A nanobody against a stress-response A/B barrel protein

The starting design was a 123-residue nanobody set against a largely helical face of its target, a stress-response A/B barrel domain-containing protein. All structures and binding effects described here were computed, not measured.

Target sequence: MIRHILLIKFKDSSPASEINKLKGLFESMPEKVEGVQSVEWGINDSPEGKNKDYTHSVLMTFKDEVGRQNYLPHVEHDALKEVFRPLLEDIVVFDYTF

Starting design: DVQLVESGGGLVQPGGSLRLSCAASGFTSSIDSMSWFRQAPGKEREFIGAIMWSSGTTYYADSEKGRFTISRDNSKNTLYLQMNSLRPEDTAVYYCAAVSDDEDDLGFTKVYWGQGTLVTVSS

Backbone model:
């Protein structure tokens, strides 16, 4: 299995409604893209204050490398990025195989 | 400028073979992987398989049952798809894609596409 982790910093101007639309798109990926096994959306609630202004997370799991290679150029991923693009200030992407 | 150019498509009889090529040029960053997709008329684009560019490790869709082989030539920066025992159902436009370690304007990994090459399997 492959873990695909996003830590997201949104622009201050990003509307909450558009962030919620993005959440729905991420959560729909297991239904729409073969090889995407699960998605979890999270909001930072750590009391330590170490999140460095990254407020949201996505935890995506691919079944295997075939799933990841199908996802990266997938049309549903492209559509998601179009909603994401105007909202995004910065992102950290971290993947590992387990 | 980055370009992916597919070639080798054409008309072939059932049971025949074709070898497709995808020539990659203009990359200033490393290529992570390259892949083949196909799109039959009226259908969604379908993943065939991928190759990790540095290691040469290949991955195939579960629906692919060993008739197709992916390879690459690092010296020519070229991806190949060997297709054997072709059937009319293999008629499609075949596309290559490349994932590079360069980033788009959002910081996402850039994905590049070729324009496709038509394969027609017909008697």

With each chain numbered sequentially, the binder's Ser33, Phe47, Ala50 and Met52 gathered around target Gln69, while its Phe37, Val111 and Trp113 met target Pro73. The third binding loop, CDR3, reached target Leu72, Lys81, Phe84, Arg85 and Leu88.

Trial 1 made Val99Leu + Val111Ala in CDR3, where the valines touched target Leu72 and Pro73, respectively. The calculation favored the pair, and it became the current lead. Leu99 reached both target residues, while Ala111 still met Pro73. Leucine's longer reach may have helped, although neither substitution was tested alone.

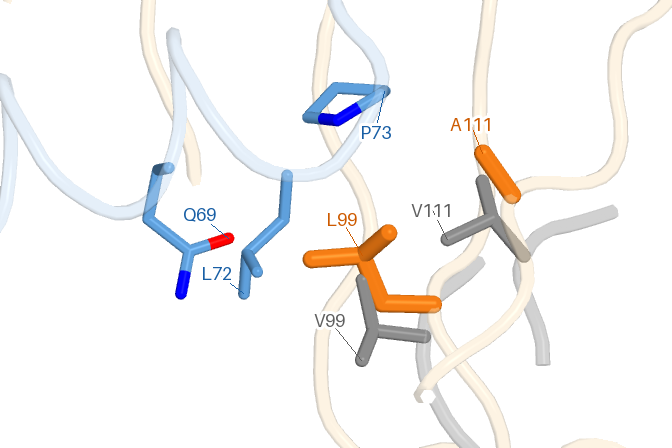
Val99Leu + Val111Ala near target Gln69, Leu72 and Pro73, with old side chains gray, new ones orange and target residues blue. Dashes in these pictures mark polar contacts in a single prediction; some don't hold up in repeat predictions, and the text doesn't count them.

Trial 2 tested Ser33Thr + Leu99Ile. Ser33, in CDR1, had hydrogen-bonded to target Gln69, and Leu99 had rested on target Leu72 and Pro73. The change was predicted to diminish binding. Isoleucine kept both contacts, but Thr33 only grazed Gln69, which also lost its packing with binder Met52. Disruption around that glutamine was a likely cause.

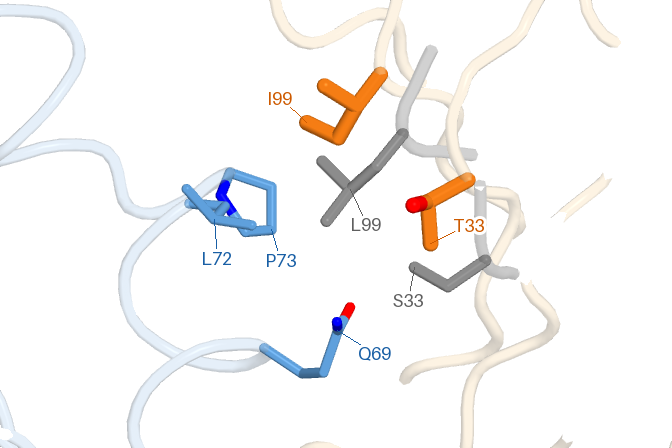
Ser33Thr + Leu99Ile beside target Gln69, Leu72 and Pro73.

In trial 3, Ala50His + Ala111Trp replaced a CDR2 alanine against target Gln69 and a CDR3 alanine against target Pro73. This was computed to be strongly unfavorable. The binder could not be placed reliably, perhaps because one or both rings needed more room than was available.

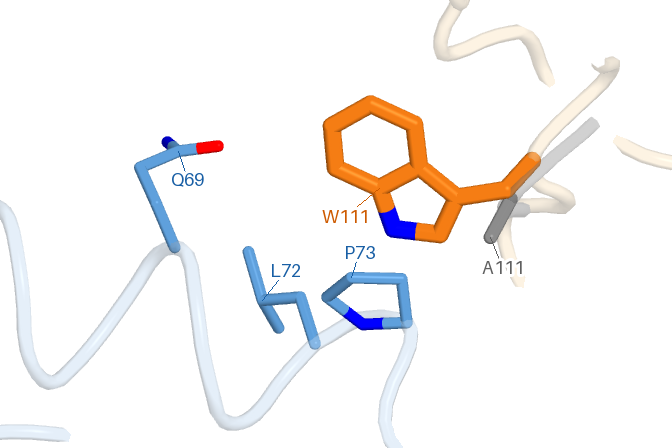
Ala111Trp with target Gln69, Leu72 and Pro73.

Trial 4, Leu99Ser + Leu106Ser, changed two CDR3 leucines, the first touching target Leu72 and Pro73 and the second target Arg85 and Leu88. Predicted binding diminished sharply, and no dependable arrangement emerged. Small polar serines probably could not replace the lost hydrophobic surface.

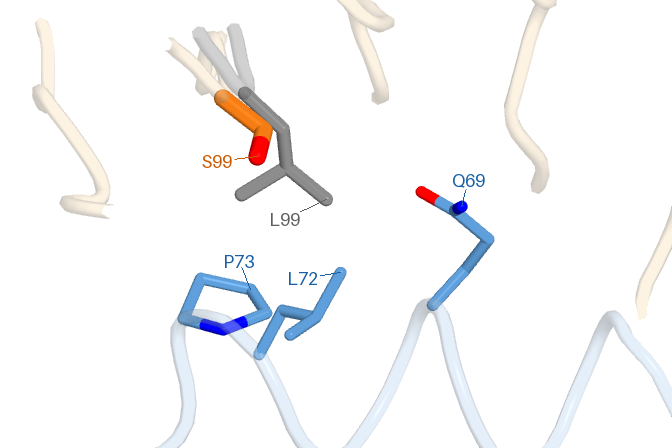
Leu99Ser near target Gln69, Leu72 and Pro73.

Trial 5 introduced Leu99Tyr + Thr109Asp, altering the same leucine on target Leu72 and Pro73 and a CDR3 threonine that brushed target Lys81. The calculation strongly disfavored it. With the binder's position uncertain, no contacts showed whether the ring or the charge was responsible.

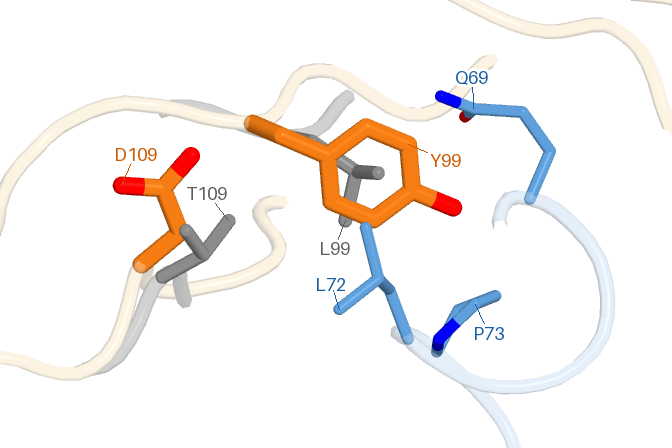
Leu99Tyr + Thr109Asp with target Gln69, Leu72 and Pro73.

Trial 6 made Met52Lys + Ala111Val. In the current lead, CDR2's Met52 lay against target Glu65 and Gln69, and Ala111 against target Pro73. The pair was predicted to boost binding and was carried forward as the current lead. Lys52 formed a salt bridge with Glu65, plausibly outweighing repulsion from nearby target Arg68, and the restored Val111 stayed on Pro73.

Elsewhere, binder Asp62 paired with target Lys63, close to the like-charged target Asp64, and binder Asp104 switched from target Arg85 to Lys81. The binder's Leu99 and Phe108 lost touch with target Pro73 and Leu88, respectively. The gain could not be assigned to either substitution alone.

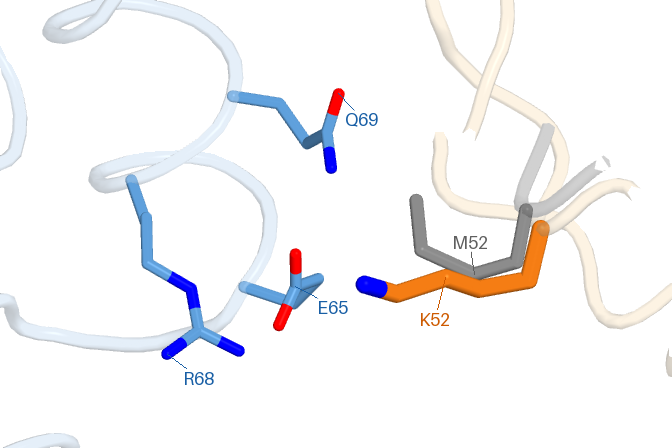
Met52Lys among target Glu65, Arg68 and Gln69.

In trial 7, Leu106Val + Val111Asp replaced a leucine spanning target Lys81, Arg85 and Leu88 and the valine on target Pro73. The result was computed to be highly unfavorable. Val106 no longer reached Lys81, and binder Asp105 lost its salt bridge to Arg85. Asp111 paired with Lys81 but sat near target Asp78, so repulsion and reduced packing may have outweighed the new attraction.

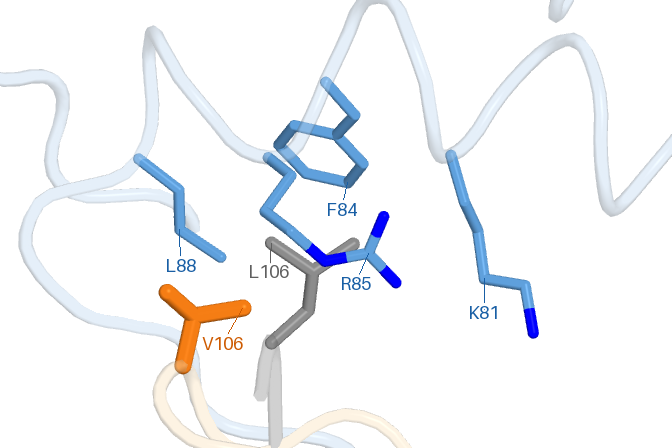
Leu106Val beside target Lys81, Phe84, Arg85 and Leu88.

Trial 8, Asp104Glu + Val111Ile, lengthened the CDR3 acid paired with target Lys81 and the valine touching target Pro73. It was heavily disfavored by the calculation. Ile111 added a contact with target Leu72, but Glu104 found no stable partner. Binder Leu106 also left target Lys81 and Arg85, and binder Phe108 left target Val93, suggesting that small additions had unsettled the loop.

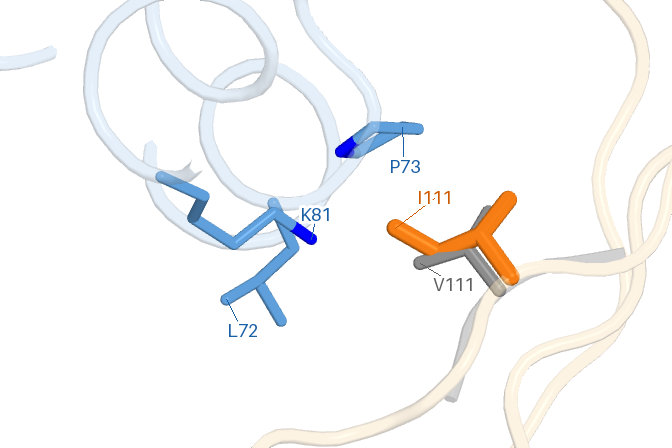
Val111Ile near target Leu72, Pro73 and Lys81.

Trial 9 applied Leu99Asp + Leu106Val to the leucines resting on target Leu72 and on target Lys81, Arg85 and Leu88. Binding was predicted to diminish greatly, with no trustworthy placement of the binder. A charge in a nonpolar contact probably carried a cost, and shortening residue 106 may have added to it.

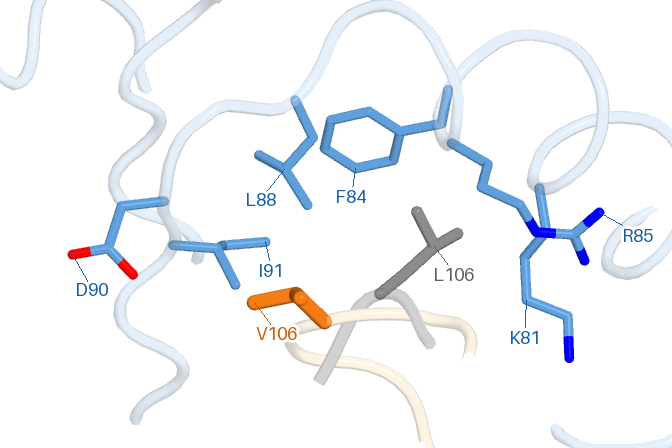
Leu106Val with target Lys81, Phe84, Arg85, Leu88, Asp90 and Ile91.

Trial 10 tested Ser33Thr + Phe108Ile. The serine had bonded to target Gln69, while CDR3's Phe108 had nestled among target Leu6, Lys81, Phe84, Ile91 and Val93. The calculation strongly disfavored the pair. Ile108 merely skimmed Val93, Thr33 touched Gln69 without the hydrogen bond, and binder Lys52 lost its bridge to target Glu65. Isoleucine seemed too short to fill the ring's place, though both sites suffered.

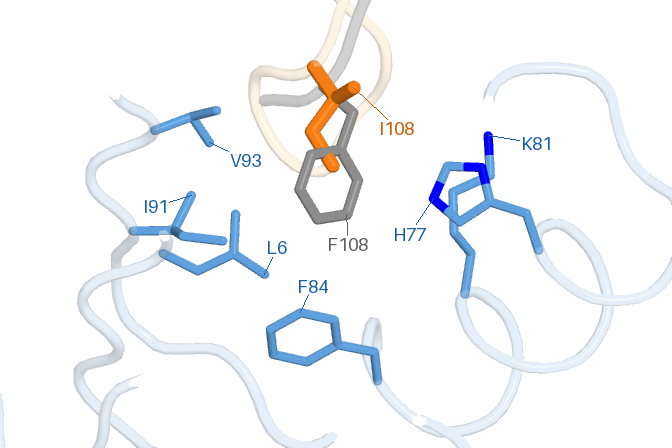
Phe108Ile among target Leu6, His77, Lys81, Phe84, Ile91 and Val93.

In trial 11, Lys52Pro + Leu99Asp changed the lysine paired with target Glu65 and the leucine on target Leu72. This was computed to be very unfavorable, and the complex was left poorly defined. Proline cannot form a salt bridge and may have distorted CDR2, while aspartate was presumably a poor partner for Leu72.

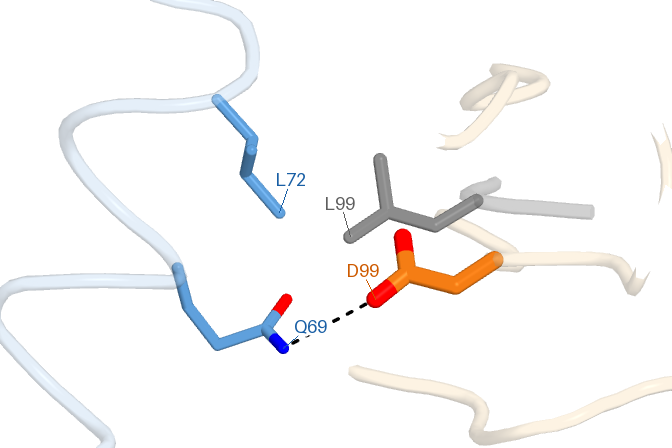
Leu99Asp beside target Gln69 and Leu72.

Trial 12 made Leu99Ile + Phe108Tyr, at the contact with target Leu72 and in the mostly hydrophobic patch around target Phe84. It was predicted to diminish binding substantially. Ile99 held on to Leu72, but Tyr108 kept only a glancing contact with target Ile91. The patch probably accommodated the hydroxyl poorly, although a cost from isoleucine could not be excluded.

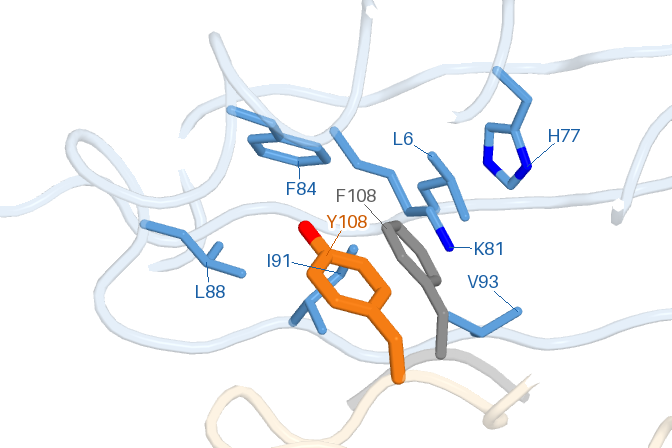
Phe108Tyr with target Leu6, His77, Lys81, Phe84, Leu88, Ile91 and Val93.

Trial 13, Asp105Ser + Leu106Tyr, replaced the CDR3 acid bridged to target Arg85 and its neighbor on target Lys81, Arg85 and Leu88. The calculation disfavored the change. Ser105 made no lasting contact, and Tyr106 touched only Arg85. Binder Asp104 moved from Lys81 to Arg85, perhaps compensating in part.

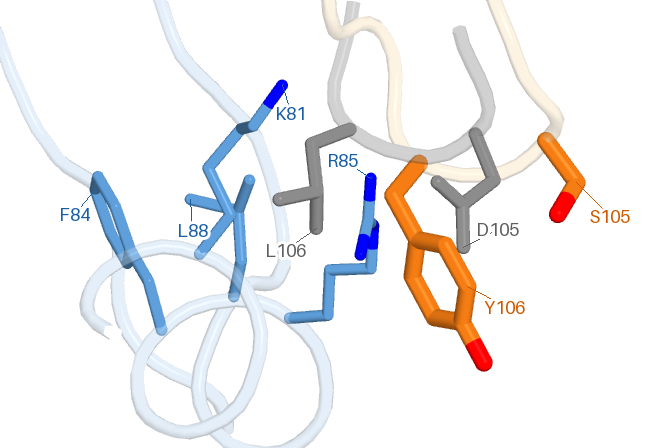
Asp105Ser + Leu106Tyr near target Lys81, Phe84, Arg85 and Leu88.

In trial 14, Asp105Glu + Phe108Val altered the same acid on target Arg85 and the ring in the patch around target Phe84. The combination was computed to be strongly unfavorable. Glu105 preserved both packing and salt bridge, whereas Val108 scarcely reached target Lys81, making loss of the ring the likelier cause.

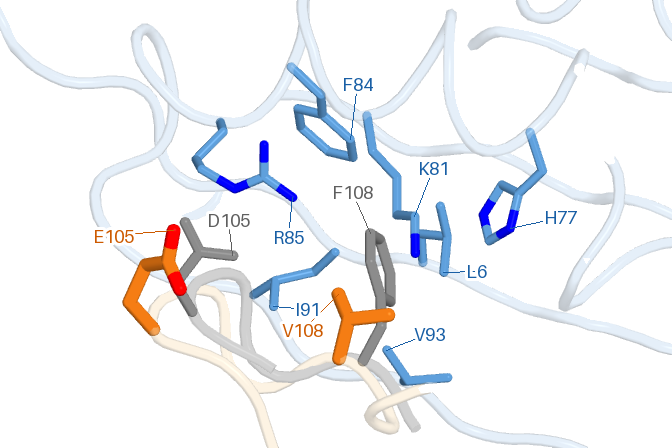
Asp105Glu + Phe108Val with target Leu6, His77, Lys81, Phe84, Arg85, Ile91 and Val93.

Trial 15 introduced Ser33Thr + Leu106Met at the serine bonded to target Gln69 and the leucine on target Lys81, Arg85 and Leu88. Predicted binding diminished steeply. Thr33 packed without the hydrogen bond, Met106 missed Lys81, and the salt bridges to target Glu65 and Lys63 disappeared. These losses probably acted together.

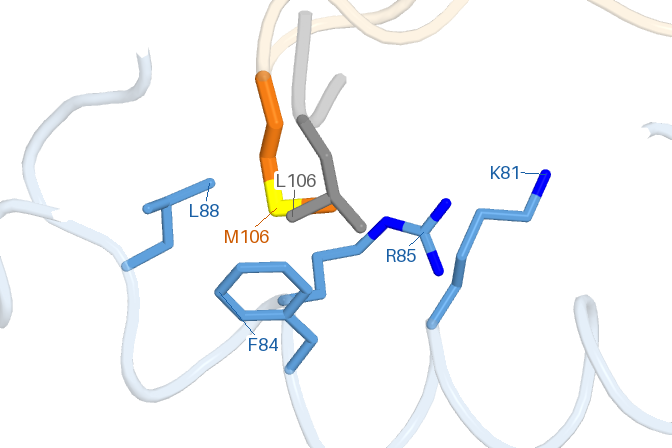
Leu106Met beside target Lys81, Phe84, Arg85 and Leu88.

Trial 16 made Ser33Gln + Leu106Met, again replacing the serine on target Gln69 and the leucine on target Lys81, Arg85 and Leu88. It was strongly disfavored by the calculation. Yet Gln33 hydrogen-bonded to target Glu65 and Gln69, and Met106 kept the leucine's partners while adding target Phe84. The contacts did not explain this result.

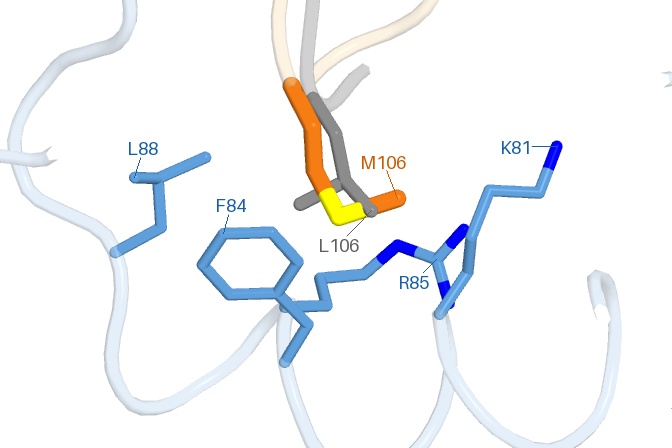
Leu106Met with target Lys81, Phe84, Arg85 and Leu88.

The best design was the lead from trial 6, which differed from the start by Met52Lys + Val99Leu. The calculation favored it greatly over the starting design, with moderate confidence in the modelled interface.

Final design: DVQLVESGGGLVQPGGSLRLSCAASGFTSSIDSMSWFRQAPGKEREFIGAIKWSSGTTYYADSEKGRFTISRDNSKNTLYLQMNSLRPEDTAVYYCAALSDDEDDLGFTKVYWGQGTLVTVSS

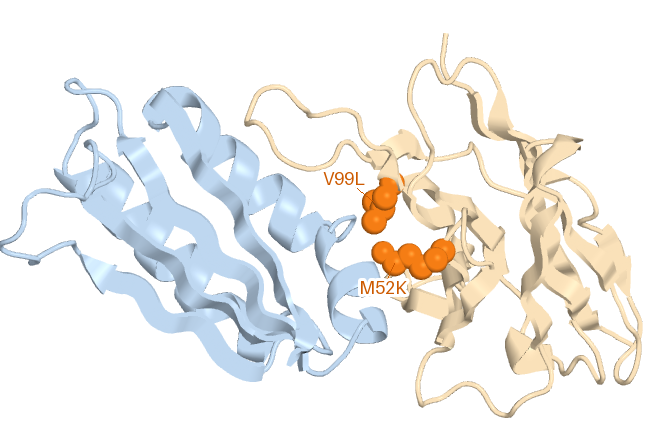
The final complex, with the target pale blue, the binder pale orange and the side chains changed by Met52Lys + Val99Leu as orange spheres.

Against this target, the predictions favored a binder with closely fitted hydrophobic side chains in CDR3: phenylalanine at 108 in the patch around target Phe84, leucine at 106 across target Lys81, Arg85 and Leu88, and leucine at 99 on target Leu72. A small nonpolar residue at 111 joined framework Phe37 and Trp113 around target Pro73. The preferred polar partners were serine at 33 for target Gln69, lysine at 52 for target Glu65, and aspartates at 104 and 105 for target Lys81 and Arg85. Although every substitution was judged as part of a pair, the predictions argued against polar residues at 99, large rings at 50 or 111, an acid at 111, and even conservative replacements of the binder's Ser33, Leu106 or Phe108.